# Pairing an antibody with the charged loops of Rbm12b1

Arginine and lysine are awkward things to bind. Their side chains are long and flexible, and covering their charged tips means replacing the water around them. This site on mouse RNA-binding protein 12B-A (Rbm12b1) presents several, mostly on loops and mixed with acidic and neutral residues.

The target sequence: FYVHLKNLSLNTNKRDLRNLFRDTDLTNDQIKFVYKDERRTRYAFVMFKNQKDYNTALGLHKTVLQYRPVLIDPVSR

The starting antibody Fv: VH: QVQLVQSGAEVKKPGASVKVSCKGSGYEFTDYYMHWVRQAPGQRLEWIGLINPFSGYTKYNQKFKGRVTLTVDISASTAYMELSSLRSEDTAVYYCARSEGYYDAFDIWGQGTLVTVSS VL: DVVMTQSPLSLPVTPGEPASISCRSSQSLVHSDDNTYLNWYLQKPGQSPQLLIYGVSNRFSGVPDRFSGSGSGTDFTLKISRVEAEDVGVYYCMQGTRYPETFGQGTKVEIK

Backbone model:
């Protein structure tokens, strides 16, 4: 169960994402930031281990994190 | 209101250095890459390099590597470009521009700083 | 370096008529992430450049819908459906797919 996070602040770290998804069982190894040629983008992928956590995460679409609404899209793997 | 305000015009002799400042306001300074671009009279725009104000990561156009240094002062929300060993062909308007990150689109530009190098 | 070639370099237009600017790259601008980092700027006389189009076809906020971008791979086009007097200036394409970022030589649009 993967979601694609978009519009992240360049300052966002894995701890910030764990706090955003605090109602799920999320660990750092489930979070991958996207890079373009060694530089940080505003994208990440997050894997959830079950449907409940995945649905919880999708429900947080457009939640503001560090002054930016985070876009959360489902990903077909 | 998001803006980038640059330091004033400079006149320099060959062999000198110049340091141009670019103050950002109205946005989270460390959340955007800062780029530097120049335009010599009648010429196309030329990319100099970028800096991530949060991490200090820099990438330079190899044409300028060894002569250009990009820095920031986060507490002042100000980026700096220093160009050393100036030559007459360095005469140009120098711009700072922030990028949104995705597509490397420069959405806000400074007003430009004319640097004139003459003997 | 990726060479960006614009045509025409000078484009006199009658107000109300369409205009079209070509931008061609020496290499494909499709990045390994499947995105195409091709942007368009307008530099009005005496001003800094301003963003018009990003990622080939996305209009930047506040840009009139008479501006549109299209293309893929190595061939890109900016169109102005009906030129207005305020559209005069120099138009640049820019690629950000490969370091160093590079610009086209510019297309000067002016009213005839």
């Amino acid at each position: 169960f993967y979601v694609h996070l978009k519009n992240l602040s360049l300052n966002t770290n894995k701890r910030d994402l764990r706090n955003l998804f605090r109602d799920t069982d999320l660990t750092n190894d489930q979070i991958k930031f996207v890079y373009k040629d060694e530089r940080r983008t505003r994208y990440a992928f997050v894997m959830f281990k079950n449907q409940k956590d995945y649905n919880t995460a999708l429900g947080l679409h457009k939640t503001v994190l560090q002054y930016r609404p985070v876009l959360i899209d489902p990903v077909s793997r | 209101q998001v803006q980038l305000v640059q330091s004033g015009a400079e006149v320099k002799k060959p062999g000198a250095s110049v340091k141009v400042s670019c103050k950002g306001s109205g946005y989270e300074f460390t959340d955007y890459y800062m780029h530097w671009v120049r335009q010599a009279p009648g010429q196309r725009l030329e990319w100099i390099g970028l800096i991530n104000p949060f991490s200090g990561y820099t990438k330079y156009n190899q044409k300028f590597k060894g002569r250009v240094t990009l820095t920031v002062d986060i507490s002042a929300s100000t980026a700096y470009m220093e160009l050393s060993s100036l030559r007459s062909e360095d005469t140009a308007v120098y711009y700072c521009a922030r990028s949104e990150g995705y597509y490397d689109a420069f959405d806000i530009w400074g007003q430009g700083t004319l640097v004139t190098v003459s003997s | 370096d990726v060479v960006m070639t614009q045509s025409p370099l000078s484009l006199p237009v009658t107000p109300g008529e369409p205009a079209s600017i070509s931008c061609r790259s020496s290499q494909s601008l499709v990045h390994s992430d499947d995105n195409t980092y091709l942007n368009w700027y307008l530099q009005k006389p005496g001003q800094s450049p301003q963003l018009l189009i990003y990622g080939v076809s996305n209009r930047f906020s506040g840009v009139p819908d008479r501006f549109s971008g299209s293309g893929s791979g190595t061939d890109f086009t900016l169109k102005i459906s009906r030129v207005e007097a305020e559209d005069v200036g120099v138009y640049y394409c820019m690629q950000g797919t490969r370091y160093p970022e590079t610009f086209g030589q510019g297309t000067k649009v002016e009213i005839k």

HC and LC mark the antibody's heavy and light chains, each numbered sequentially rather than by an antibody scheme. Every structure and binding outcome here comes from computation, not experiment. Each trial alters the current lead, the best design so far, and is judged against it.

## The light chain and CDR-H1

Q: LC Glu101 in CDR-L3 forms a salt bridge with target Arg39. True or false: LC E101H would favor binding.

A: False; it is predicted to disfavor binding. The complex has no reliable modelled arrangement, so histidine's contacts are unknown. It may give up the charge pair without supplying a good substitute.

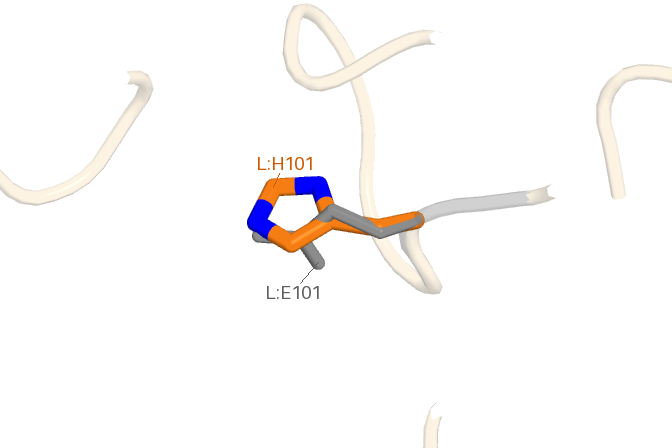
LC E101H, with the old side chain gray and the new one orange; target residues, blue in the close-ups, are too distant to appear here. Throughout, dashed lines are the polar contacts of just the one model drawn; only those that persist from model to model count as bonds in the text.

Q: HC Asp31 in CDR-H1 forms salt bridges with target Arg42 and Arg68, and hydrogen bonds with Ser9, Arg42 and the Leu10 backbone. What's the verdict on HC D31T?

A: Unfavorable, with weaker predicted binding. The antibody's placement becomes uncertain. Threonine can hydrogen-bond but has no charge to offer the arginines, which probably accounts for the drop.

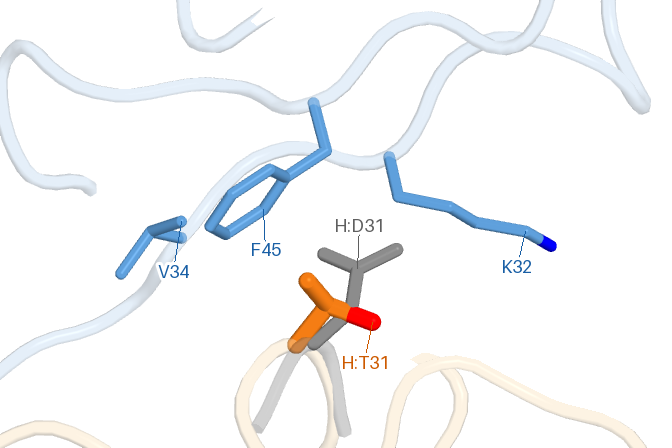
HC D31T, shown with target Lys32, Val34 and Phe45.

Q: LC Tyr37 in CDR-L1 rests against target Lys36. Can I order LC Y37W without worrying about losing binding?

A: No, binding is expected to drop. No dependable structure emerges, though the larger ring may crowd the space beside the lysine.

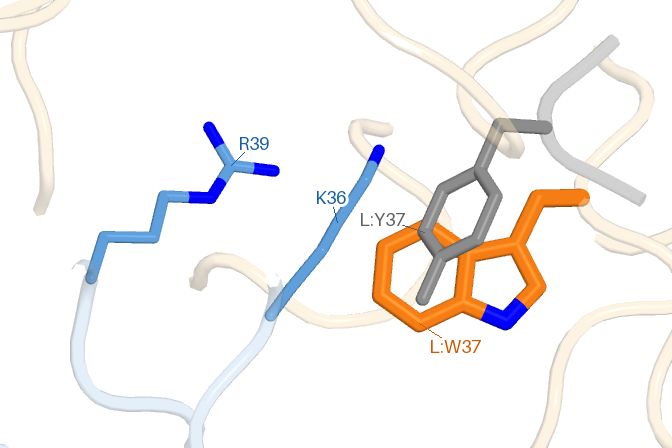
LC Y37W, shown with target Lys36 and Arg39.

Q: The current lead is still the starting design, with LC Glu101 paired to target Arg39. True or false: LC E101Y would favor binding.

A: True, as modelled, and this becomes the current lead. Tyrosine hydrogen-bonds to both target Lys36 and Arg39, while elsewhere HC Glu100 loses its salt bridge to target Arg68. Position 101 apparently needs no charge: tyrosine's hydroxyl may reach partners that the shorter histidine cannot.

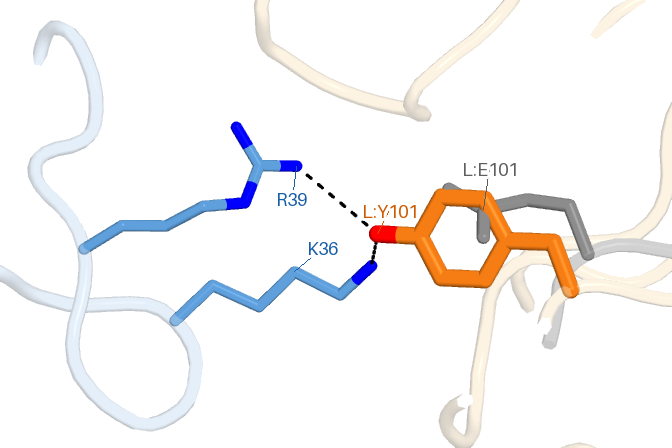
LC E101Y, shown with target Lys36 and Arg39.

## The heavy chain around the arginines

Q: In CDR-H3, HC Ser99 has no lasting contact with the target, and HC Tyr102 lies against target Tyr43. What's the verdict on HC S99T + Y102I?

A: Unfavorable: computed binding weakens. HC Thr99 also finds no steady partner, and HC Ile102 still meets target Tyr43. An aromatic ring may fit that surface better, but the two changes cannot be judged separately.

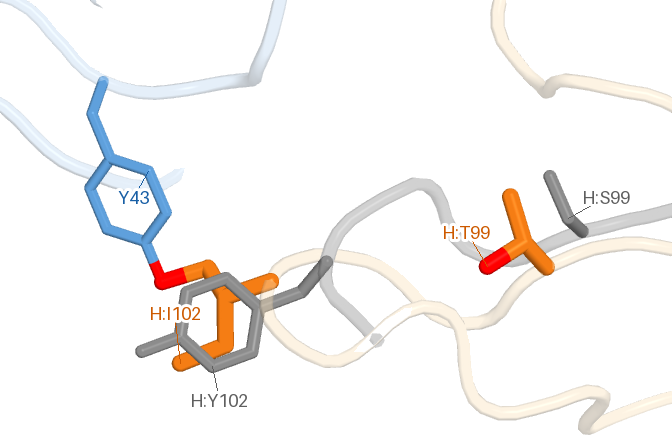
HC S99T + Y102I, shown with target Tyr43.

Q: HC Tyr32 in CDR-H1 hydrogen-bonds to target Arg68, while HC Ser99 remains unengaged. Can I order HC Y32D + S99E without risking binding?

A: No, predicted binding falls sharply. There is no trustworthy pose to show which change is responsible. Simply adding acids near a basic surface seems insufficient, perhaps because a poorly placed carboxylate sheds water without gaining a partner.

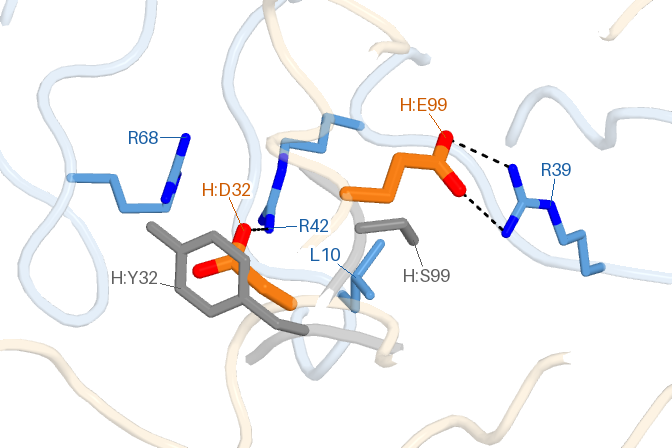
HC Y32D + S99E, shown with target Leu10, Arg39, Arg42 and Arg68.

Q: HC Leu50 in CDR-H2 leans on target Arg39, and HC Ser99 still lacks a target partner. True or false: HC L50E + S99D would favor binding.

A: True, according to the prediction, and both changes join the current lead. Each new acid forms a salt bridge with target Arg39. HC Tyr57 also settles against target Glu38, while LC Tyr99 loses its hydrogen bond to Arg39. Arginine's broad guanidinium group can engage several carboxylates, which plausibly explains the gain, although neither change earns the credit alone.

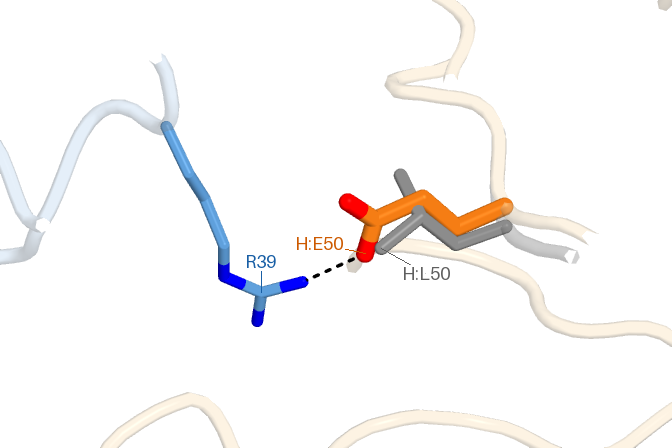
HC L50E, shown with target Arg39.

Q: HC His35 in CDR-H1 only grazes target Arg39. What's the verdict on HC H35E?

A: Neutral. Predicted binding is about the same, so histidine stays. The glutamate adds a salt bridge to Arg39, and HC Glu50 now packs against that arginine too, but contacts with target Lys36, Asp37 and Arg68 are lost elsewhere. These may cancel the gain, or Arg39 may already have enough acidic partners.

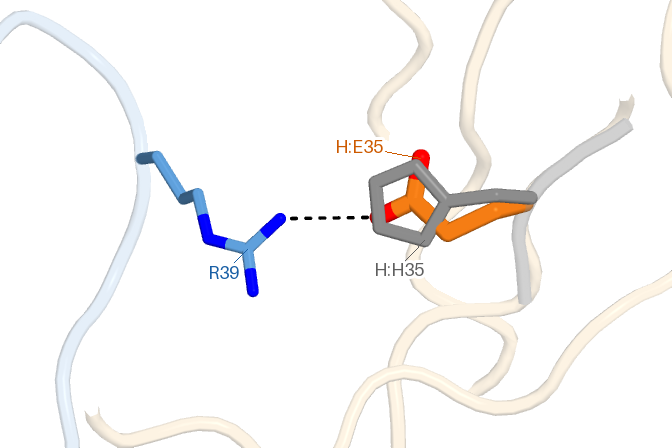
HC H35E, shown with target Arg39.

## CDR-H2 and target Asn11

Q: HC Phe54 sits against Asn11, in a target loop. Can I order HC F54L without losing binding?

A: Yes, binding is expected to hold steady, and the current lead stays as it is. Leucine keeps the Asn11 contact, although HC Asp31's packing against target Arg68 and LC Tyr101's hydrogen bond to target Lys36 disappear. The aromatic ring appears dispensable.

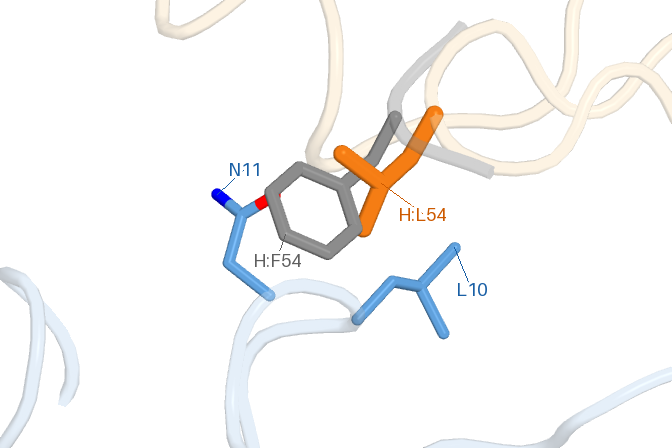
HC F54L, shown with target Leu10 and Asn11.

Q: HC Phe54 therefore still rests on target Asn11. True or false: HC F54D would favor binding.

A: False; modelled binding weakens. Yet aspartate keeps the packing and hydrogen-bonds to Asn11, and the HC Thr30 backbone gains a bond to it as well. These contacts do not explain the loss. One possibility is the cost of partly burying a charge against a neutral partner.

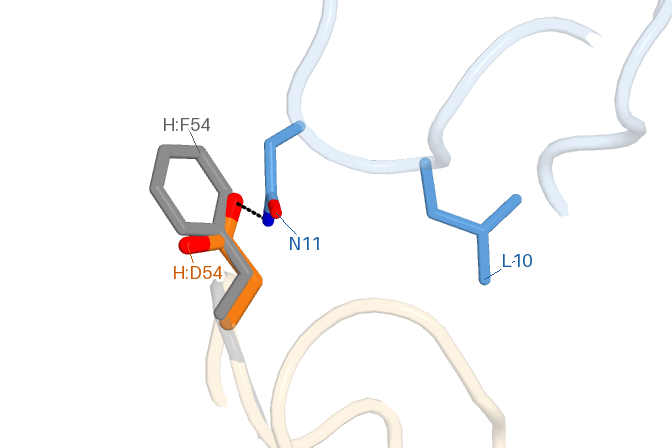
HC F54D, shown with target Leu10 and Asn11.

Q: Starting again from HC Phe54 against target Asn11, what's the verdict on HC F54N?

A: Favorable: predicted binding improves, and the change is carried forward. Asparagine hydrogen-bonds to Asn11, and HC Glu28 gains contact with target Tyr67. A reading that fits the series is that phenylalanine and leucine offer only packing, aspartate offers a hydrogen bond burdened by charge, and asparagine supplies the bond without that burden.

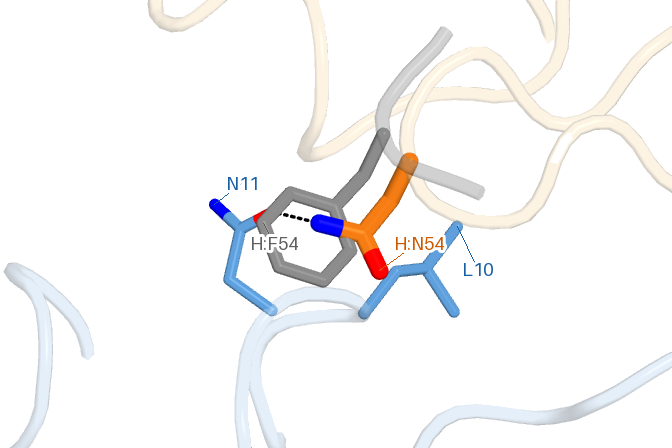
HC F54N, shown with target Leu10 and Asn11.

## CDR-H3, CDR-H1 and CDR-L3

Q: HC Glu100 hydrogen-bonds through its backbone to target Arg42. HC Tyr102 now bonds to target Asn7 and lies against Arg42 and Tyr43. Can I safely order HC E100I + Y102S?

A: No, binding is predicted to drop. Isoleucine only brushes Arg42, serine has no stable target contact, and HC Glu28 leaves target Tyr67. Losing tyrosine's broad surface is a plausible cause, but either change could contribute.

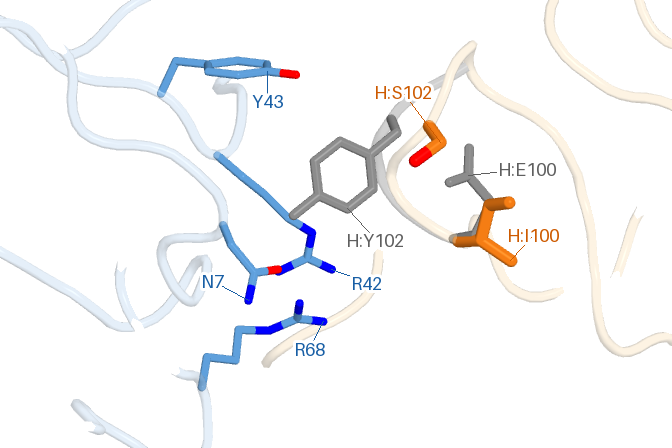
HC E100I + Y102S, shown with target Asn7, Arg42, Tyr43 and Arg68.

Q: HC Asp31 holds target Ser9, Leu10, Arg42 and Arg68, while HC Tyr102 meets target Asn7, Arg42 and Tyr43. True or false: HC D31R + Y102V would favor binding.

A: False; computed binding is far weaker. The antibody cannot be placed with confidence. Reversing the charge beside two target arginines probably causes repulsion, and valine lacks tyrosine's reach, but their shares of the loss are unknown.

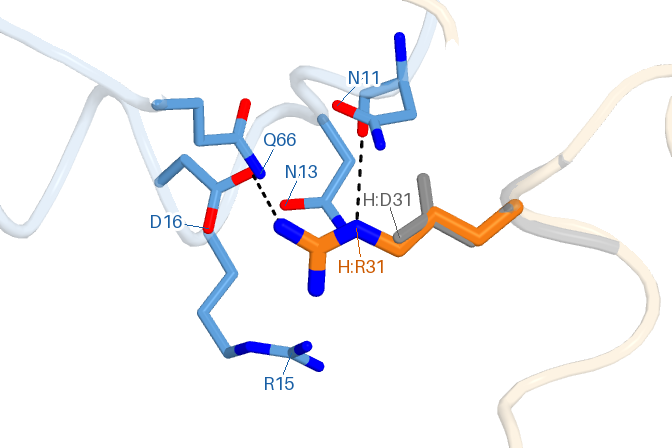
HC D31R, shown with target Asn11, Asn13, Arg15, Asp16 and Gln66.

Q: LC Thr97 in CDR-L3 makes only glancing contact with target Lys36 and Asp37. What's the verdict on LC T97Q?

A: Unfavorable, with much weaker predicted binding. Glutamine still skims Lys36, while the light touch on Asp37 and HC Glu28's contact with target Tyr67 are lost. That hardly explains so large a drop. Threonine may help shape the loop, where the neighboring LC Gly96 backbone bonds to target Lys36.

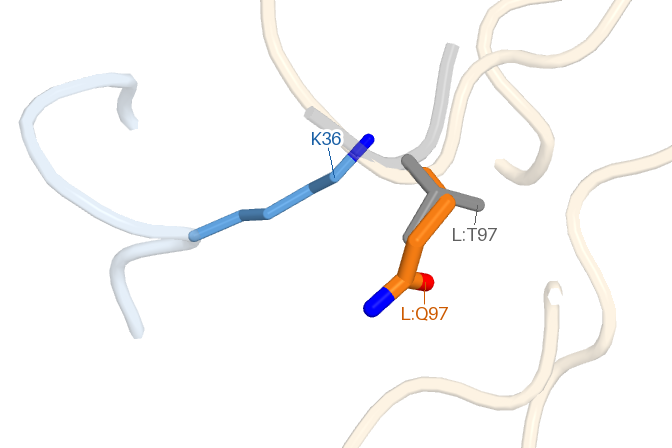
LC T97Q, shown with target Lys36.

## The interface as a whole

The best design carries LC E101Y and HC L50E + F54N + S99D. It is predicted to bind far better than the start, with moderate confidence in its modelled interface.

Its sequence: VH: QVQLVQSGAEVKKPGASVKVSCKGSGYEFTDYYMHWVRQAPGQRLEWIGEINPNSGYTKYNQKFKGRVTLTVDISASTAYMELSSLRSEDTAVYYCARDEGYYDAFDIWGQGTLVTVSS VL: DVVMTQSPLSLPVTPGEPASISCRSSQSLVHSDDNTYLNWYLQKPGQSPQLLIYGVSNRFSGVPDRFSGSGSGTDFTLKISRVEAEDVGVYYCMQGTRYPYTFGQGTKVEIK

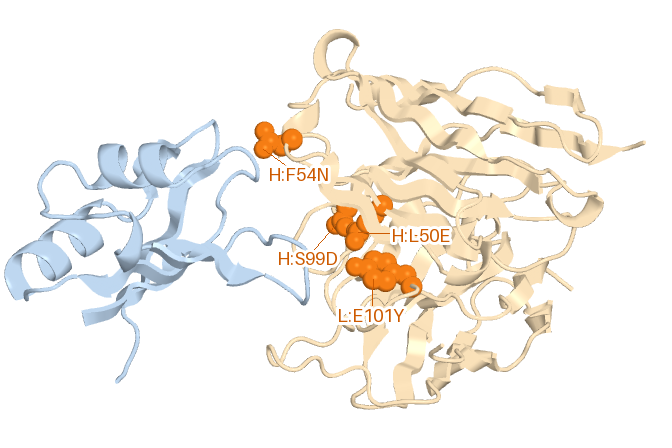
The whole final complex, with the target pale blue, the antibody pale orange and side chains that differ from the start as orange spheres.

The predictions favor precisely placed acids: HC Asp31 against target Arg42 and Arg68, and HC Glu50, Asp99 and Asp104 around target Arg39, with Asp104 also reaching target Lys36. Elsewhere they favor neutral side chains: LC Tyr101 and Tyr37 at target Lys36, the amide of HC Asn54 at target Asn11, and probably the ring of HC Tyr102 at target Tyr43, though that residue is only ever changed alongside another.

They argue against removing the acid at HC 31, putting one at HC 54, using histidine at LC 101, or enlarging LC 37 or LC 97. Despite this site's positive charge, extra acid brings no automatic predicted gain. It appears most useful where it can reach a basic side chain that still needs a partner.